# Substitutions in a minibinder against a Campylobacterales cation transporter

Target, a cation transporter from Campylobacterales (possibly a single domain of it): MIKTEDIINIAGYFTIIAHTPGRLRVRVNPKIKNESENISIEDIENLPSKINGIKNIKINKIVASVTITYDPHVFKPQVWEDLINKQNLDEITEIINNLAKEVM

Starting minibinder, 75 residues: SSEEELEEILLDAFLEAMDSVFDRYVPSGSPEELERALEAVRDYFRRIFRSLGFESLYEQYRKYYEAFQDWIRNN

The two are predicted to dock like this:
């Protein structure tokens, strides 16, 4: 089961390519493989079912691109920016925990 | 800068085109058709990158995702 700490750790391997409210595209650092023991790509693809506000996560393995579609009124765009840039992580952790559909 | 903004827009458009091809062909299960379609999009956008003077950006990103591909292939 994926936990909020896992999400924060994974986001550290993302670099923003494009972000408008409701749509975020990132590229993924290949060093993310160091996390593969705990988190699968399938776990990432299932996040919309686990976190309120995330509508869809598309992983294109051929070009190392992840596109996240989300409800910007539920999951604020700045939360994504802070998460990926490792800013305000205590607040981000609390926000993600409150958006989780199950206790994580 | 406006040049950085143009680079982001172009890279995003390229990746969106690659996503669209991926979505179209993955359910069909034809890896060969998928590969040919992806090559056509890559060739089309590489020419655009070259014509705008951004070919080095394209090549840097290509090397990055090839490293990611190698990792996925081994897992």
């Amino acid at each position: 089961m994926i936990k909020t700490e896992d999400i924060i750790n994974i986001a550290g391997y993302f670099t923003i390519i494009a972000h408008t409210p409701g749509r975020l595209r990132v590229r993924v650092n290949p060093k993310i493989k160091n996390e593969s023991e705990n988190i699968s790509i399938e776990d990432i693809e299932n996040l919309p079912s686990k976190i309120n506000g995330i509508k869809n996560i598309k992983i294109n393995k051929i070009v190392a691109s992840v596109t996240i579609t989300y409800d910007p009124h539920v999951f604020k765009p700045q939360v994504w920016e802070d998460l990926i840039n490792k800013q305000n992580l205590d607040e981000i952790t609390e926000i993600i925990n409150n958006l989780a559909k199950e206790v994580m | 800068s406006s040049e950085e903004e143009l680079e982001e827009i172009l890279l995003d458009a390229f990746l969106e085109a690659m996503d669209s091809v991926f979505d179209r062909y993955v359910p069909s299960g034809s890896p060969e058709e998928l590969e040919r379609a992806l090559e056509a999009v890559r060739d089309y956008f590489r020419r655009i990158f070259r014509s705008l003077g951004f070919e080095s950006l394209y090549e840097q990103y290509r090397k990055y995702y090839e490293a990611f591909q190698d990792w996925i292939r081994n897992n």

The site lay mostly on the target's strands, which carried T15, I16, I17, A18, H19, R23, R25, R27, K58, N60, A64, S65 and T67. The target's I62 and V63, in a loop, and P30, in a helix, completed it.

Nothing was measured in the lab: all structures and effects on binding were computed. Each mutant was made from, and compared with, the best design so far, called the parent. The first parent was the starting design, which could not be placed on the target with confidence.

1. F22E/D23Y/Y64Q/F68I changed two neighbours in binder helix 1 and two aromatics in helix 3, none with known contacts. Against the target, the mutant was predicted to perform worse than the parent. It had no reliable placement either, so contacts could not explain the result.

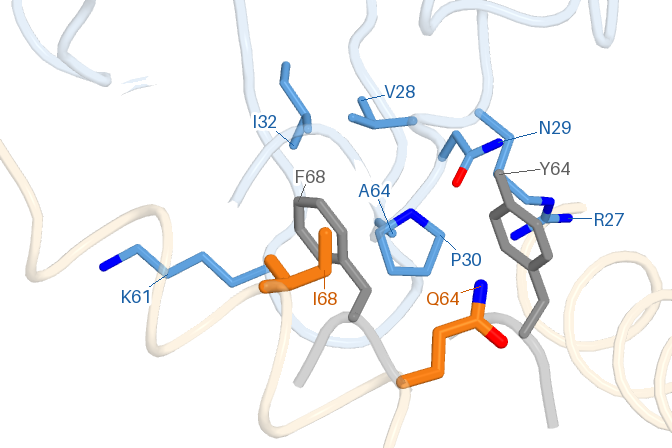
Binder F68I and Y64Q near target R27, P30 and K61, with old side chains gray, new ones orange and target residues blue. Only one of the repeated predictions is pictured each time, with dashes for its possible hydrogen bonds; some don't hold up in repeat predictions, and the text doesn't count them.

2. E16D/M18Y/A67G/I72L again altered helices 1 and 3, at positions whose partners were unknown. With these substitutions, predicted affinity slipped. No trustworthy pose emerged. Glycine may have weakened helix 3, but its effect was not isolated.

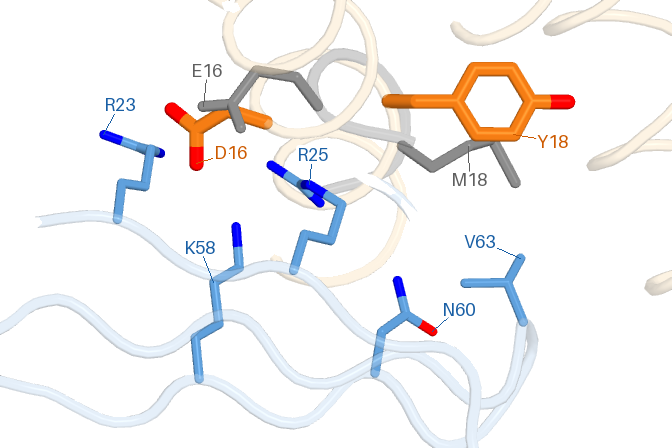
Binder E16D and M18Y with target R23, R25, K58, N60 and V63.

3. E16D alone shortened an acidic side chain in helix 1, still without assignable contacts. It did essentially nothing to predicted binding. The placement stayed uncertain, and the starting design remained the parent.

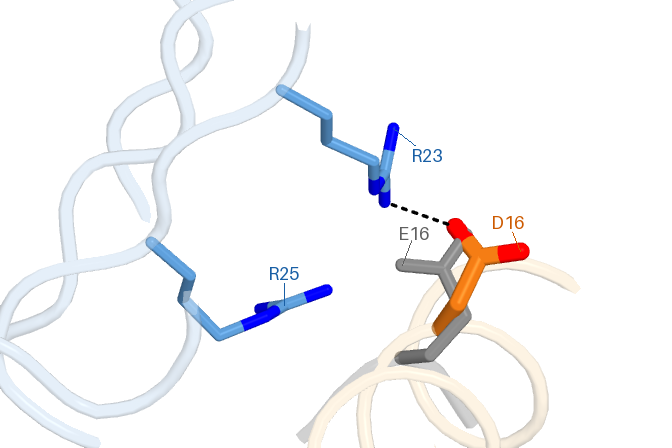
Binder E16D beside target R23 and R25.

4. L15Y/F22N/K63E/A67N put a tyrosine and an amide into helix 1, and an acid and an amide into helix 3, of the unplaced binder. The prediction flagged this mutant as probably tighter, and it became the parent. A defined pose appeared. Binder Y15 lay against target I17, R25, V63 and S65, binder N22 against target N60 and I62, and binder N67 against target P30. Binder E63 had no lasting partner. Tyrosine's broad ring and polar tip plausibly suited that mixed patch, although no single substitution could be credited.

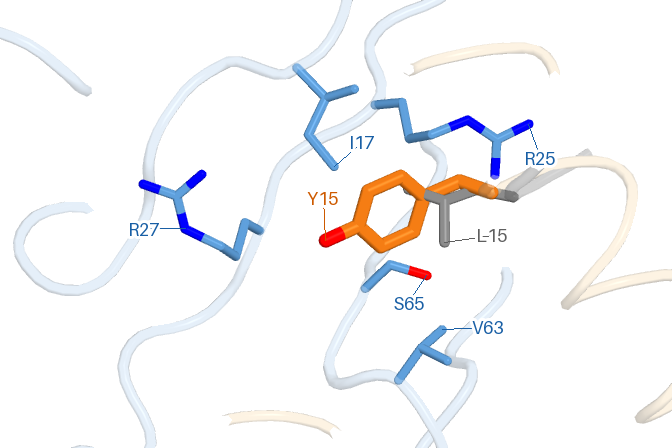
Binder L15Y among target I17, R25, R27, V63 and S65.

5. E8P replaced a helix 1 glutamate that rested on target A18 and hydrogen-bonded to the backbone of target H19. The computed outcome was strongly negative for binding. The pose was no longer reliable. Proline cannot make that side-chain hydrogen bond and tends to distort helices, and either could have been the cause.

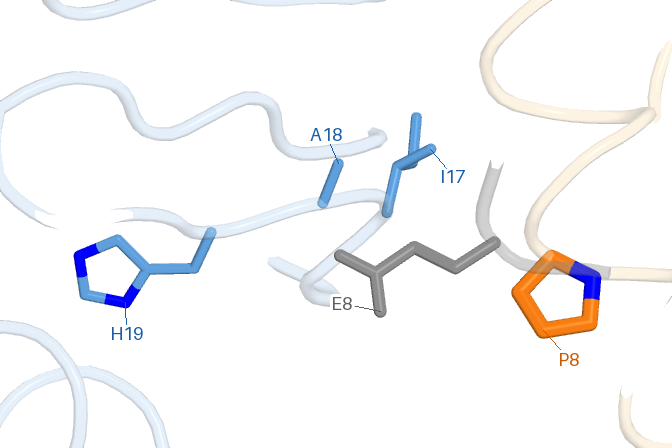
Binder E8P beside target I17, A18 and H19.

6. L11H/Y61H/Y64W/F68I changed four contacting residues. In helix 1, binder L11 had touched target I17. In helix 3, Y61 had hydrogen-bonded to target R27, Y64 had lain against target R27, N29 and P30, and F68 against target K61 and A64. The mutant's modelled affinity seemed far lower than the parent's. It could not be placed with confidence, perhaps because the histidines offered less hydrophobic surface while the other substitutions reshaped the face of helix 3.

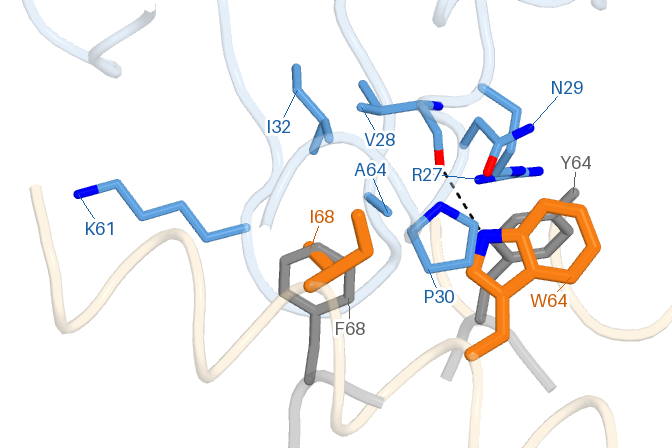
Binder Y64W and F68I near target R27, N29, P30, K61 and A64.

7. D19S removed a helix 1 aspartate that formed a salt bridge with target R25, leaned on target K58 and hydrogen-bonded to target N60. The mutant performed far worse than the parent in the prediction and had no dependable pose. Serine is short and neutral, so this single change suggested that the basic patch needed a carboxylate here.

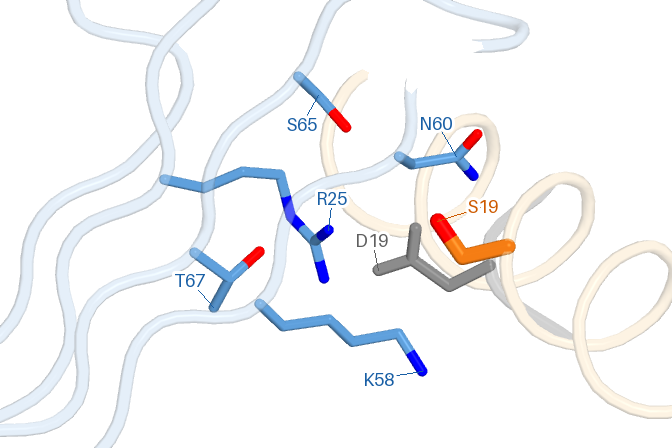
Binder D19S, overlaid on the parent's pose, with target R25, K58 and N60.

8. E8A/E16D/Y64M/F68Y altered both contacting helices. Binder E8 had met target A18 and H19, and E16 had paired with target R23 and R25. Binder Y64 had covered target R27, N29 and P30, and F68 target K61 and A64. With these substitutions, predicted affinity fell steeply. The placement became uncertain. Alanine's inability to bond to the target H19 backbone was one possible reason among several.

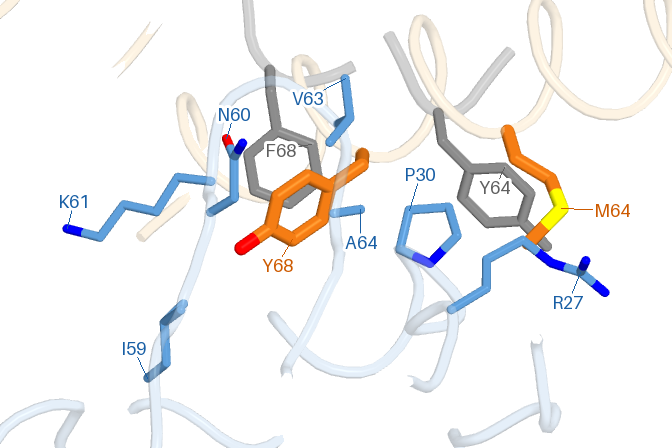
Binder F68Y and Y64M, overlaid on the parent's pose, with target R27, P30, K61 and A64.

9. W71Y put a smaller aromatic at a helix 3 position that had no consistent contact with the target. Its predicted effect was to reduce binding. Confidence in the pose was lost too, which the direct contacts did not explain.

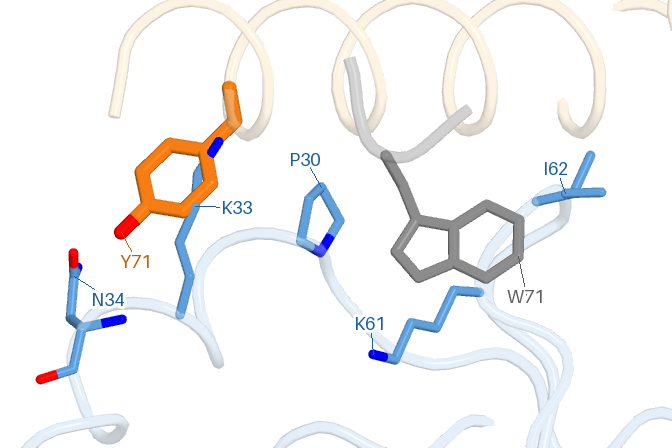
Binder W71Y, overlaid on the parent's pose, near target P30, K33, K61 and I62.

10. E16Q/D19S/Y61V neutralized two helix 1 acids, which between them paired with target R23 and R25, and replaced the helix 3 tyrosine bonded to target R27. The model flagged it as probably far looser than the parent. No reliable pose remained. D19S alone had caused a large loss, so the cost of the other two substitutions could not be judged.

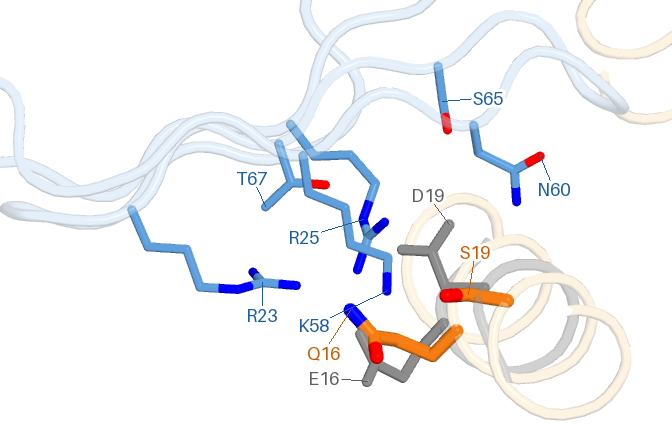
Binder D19S and E16Q, overlaid on the parent's pose, with target R23, R25, K58 and N60.

11. S30D/E39R/S56R/Q60F changed a loop residue, one in helix 2 and two in helix 3, none in steady contact with the target. The computed outcome was positive for binding, and the mutant became the parent. Binder F60 lay on target R27 and binder R56 grazed target I16, while D30 and R39 found no partners. The pose shifted: binder E63 formed a salt bridge with target R27, and binder N67 met target I62 and hydrogen-bonded to its backbone. Binder N22 left target I62, and binder Y64 left target R27 and P30. Aromatic rings pack well on arginine, which may have helped, but the gain belonged to the whole set.

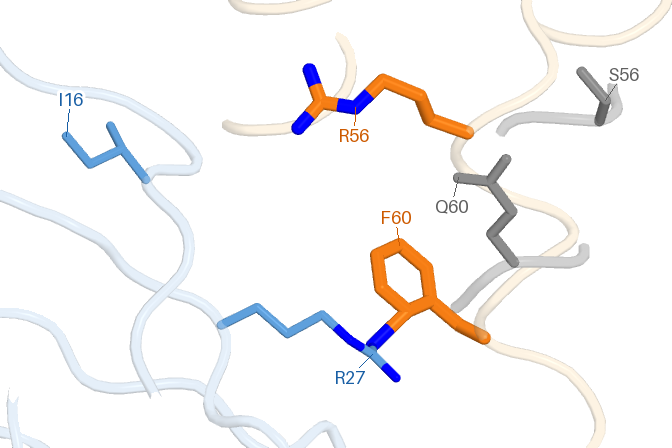
Binder Q60F and S56R with target I16 and R27, the previous binder overlaid on the new pose.

12. N74E added an acid near the end of helix 3, where the asparagine had no regular partner. Modelled affinity appeared higher than the parent's, and the substitution was carried forward. Binder E74 formed a salt bridge with target K61, probably because it had both the charge and the reach that asparagine lacked.

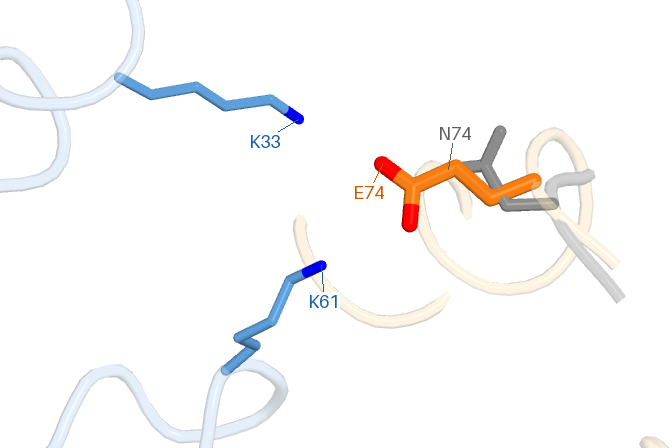
Binder N74E with target K33 and K61.

13. W71Y was made in the new parent, where the helix 3 tryptophan now rested on target I62. The mutant was predicted to perform worse. Tyrosine still touched target I62, but binder N67 lost its packing and hydrogen bond there, and binder E74 lost its salt bridge with target K61. Since tyrosine fared worse in both backgrounds, the larger ring may have helped to position the end of helix 3.

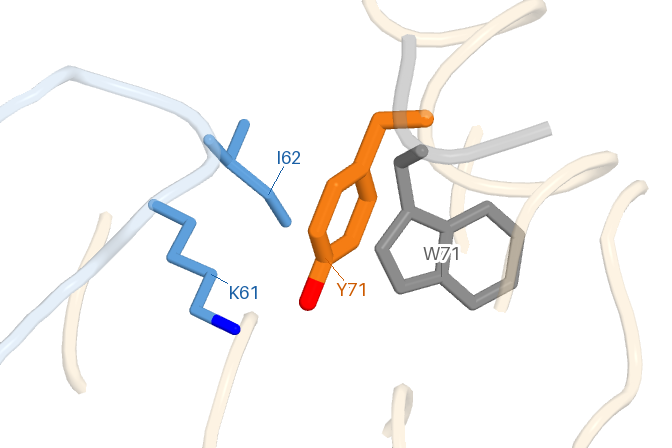
Binder W71Y beside target K61 and I62.

14. E16D/R42F/Y64A made one substitution in each helix. Binder E16 had paired with target R23 and R25, R42 had no steady contact, and Y64 had touched target V63. Predicted affinity climbed sharply, and the mutant became the parent. Binder D16 kept both salt bridges, binder A64 still touched target V63, and binder F42 brushed the same valine. Along helix 1, E8 regained its hydrogen bond to the target H19 backbone, D12 gained a backbone hydrogen bond with target R25, and N22 traded packing for a hydrogen bond at target N60. Binder L11 lost target I17, and binder M18 lost its backbone bond to target N60. Smaller side chains at binder positions 16 and 64 may have allowed a better seating. Neither was isolated here, and E16D alone had been neutral in the unplaced starting design.

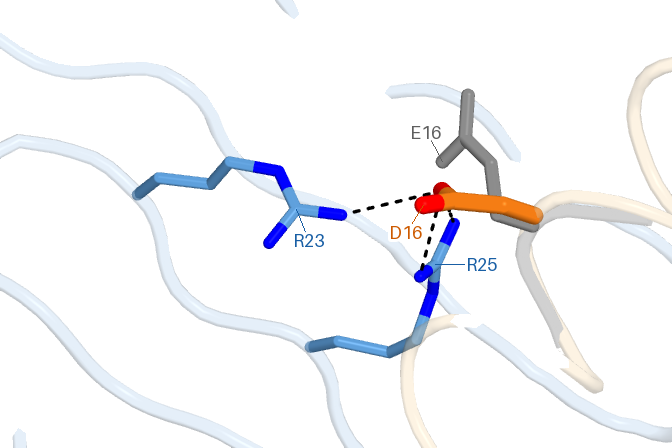
Binder E16D with target R23 and R25.

15. E8Y/D12I/D16E/N67E removed two helix 1 acids, lengthened a third and added one to helix 3. Binder E8 had met target A18 and H19, D12 and D16 had each paired with target R23 and R25, and N67 had touched target V63. The prediction flagged the mutant as probably much looser than the parent. It had no trustworthy placement, plausibly because it offered less negative charge to the arginines and had lost the glutamate that bonded to the target backbone.

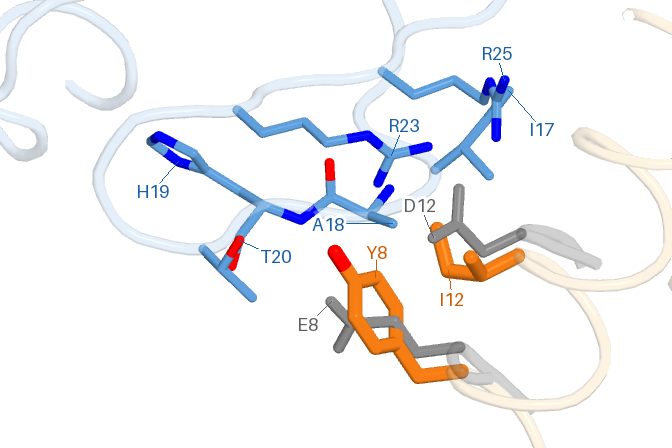
Binder D12I and E8Y, overlaid on the parent's pose, with target A18, H19, R23 and R25.

16. D19E/F60Y/F68W/W71F kept each residue's chemical class. Binder D19 had engaged target R25, K58 and N60. In helix 3, F60 had covered target I17 and R27, and F68 and W71 had rested on target I62. The computed outcome was negative for binding. Binder E19 paired with target R25 and K58 but lacked the bond to N60, binder Y60 touched only target R27, and binder R56 lost a hydrogen bond to the target I16 backbone. Binder W68 and F71 stayed on target I62, and binder N67 gained bonds to the backbone of target K61 and I62. The new contacts apparently did not make up for the parent's fit.

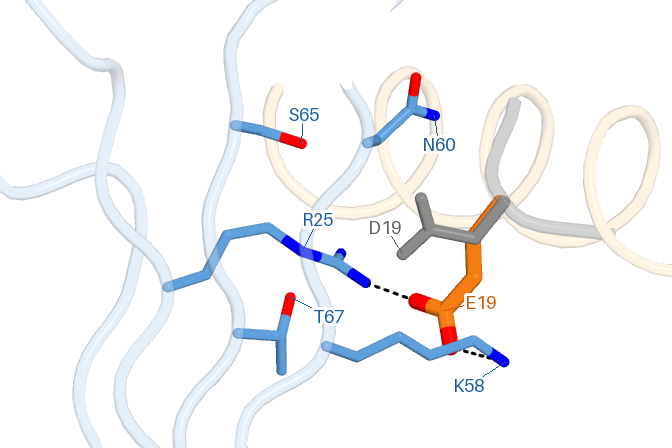
Binder D19E among target R25, K58, N60, S65 and T67.

17. E5R/L10V/F60L/F68M changed two helix 1 residues without steady contacts and two helix 3 phenylalanines. Binder F60 had lain on target I17 and R27, and F68 had met target I62 through packing and a backbone-to-backbone hydrogen bond. Modelled affinity seemed far lower than the parent's. Binder R5 and V10 had no partners, and M68 kept both interactions, but L60 only grazed target R27. Binder E59 lost a salt bridge with that arginine, and binder R56 and N22 lost hydrogen bonds to target I16 and N60, respectively. The ring at binder position 60 may have supported its neighbours' contacts, though it was not tested alone.

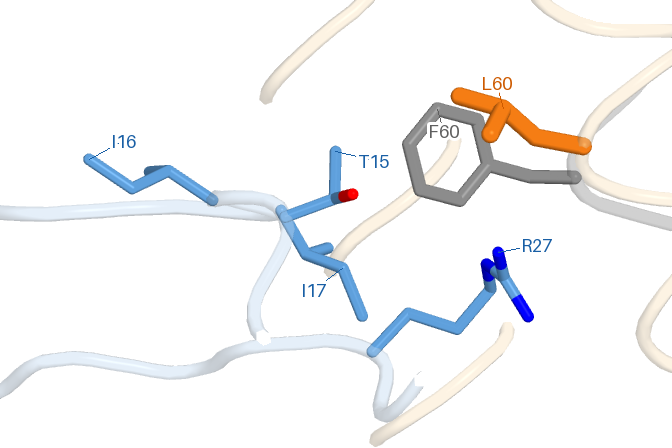
Binder F60L with target T15, I16, I17 and R27.

18. E8A/Y15L/N22Q/N67T altered three contacts in helix 1 and one in helix 3. Binder E8 had met target A18 and H19, and Y15 had spanned target I17, R25, V63 and S65. Binder N22 had bonded to target N60, and N67 had touched target V63. The mutant was predicted to perform far worse than the parent. Binder A8 merely brushed target I17, and L15 no longer reached target V63. Binder Q22 kept its bond, and T67 gained one to target R27, but binder E59 lost its salt bridge there. Trimming binder positions 8 and 15 probably cost more than the new contacts returned.

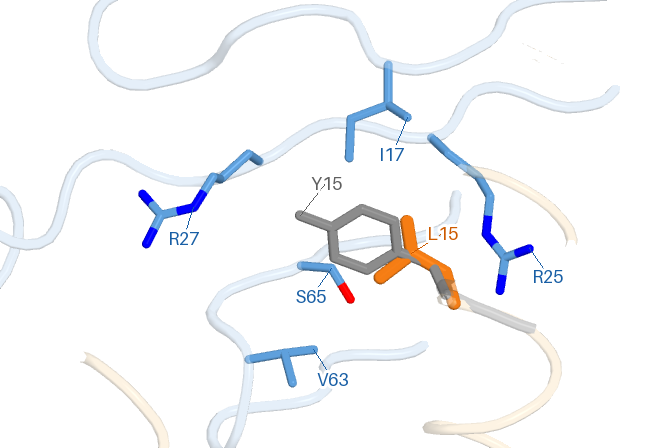
Binder Y15L among target I17, R25, R27, V63 and S65.

The best design overall was mutant 14, predicted to bind far better than the start and with a confidently modelled interface. It combined the substitutions of mutants 4, 11, 12 and 14.

Its sequence: SSEEELEEILLDAFYDAMDSVNDRYVPSGDPEELERALRAVFDYFRRIFRSLGFERLYEFYREAYENFQDWIREN

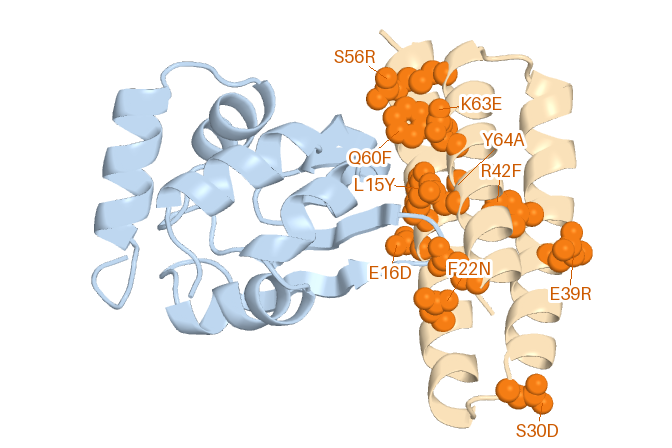
The whole final complex, with the target pale blue, the binder pale orange and side chains that differ from the start as orange spheres.

The predictions favored an acidic helix 1 laid along the target's basic strands. Binder D12 and D16 paired with target R23 and R25, binder D19 engaged target R25, K58 and N60, and binder D23 paired with target K58. Binder E8 bonded to the target H19 backbone, and the amide of binder N22 to target N60. The clearest single-substitution evidence for an acid in this helix was at position 19. A glutamate at binder position 74 was also favored, although its salt bridge with target K61 was not among the final contacts.

The predictions also favored aromatic side chains around these charges: binder Y15 across target I17, R25, V63 and S65, binder F60 on target I17 and R27, and binder F68 and W71 on target I62. Beside F60, binder R56 bonded to the target I16 backbone and binder E59 paired with target R27. Alanine sufficed at binder position 64, facing target V63. Among the aromatics, only W71 was tested alone.

The predictions disfavored proline at binder position 8, serine at 19 and tyrosine at 71. Less certainly, because the substitutions came in groups, they disfavored removing other interface acids from helix 1 or replacing the rings at binder positions 15 and 60 with leucine.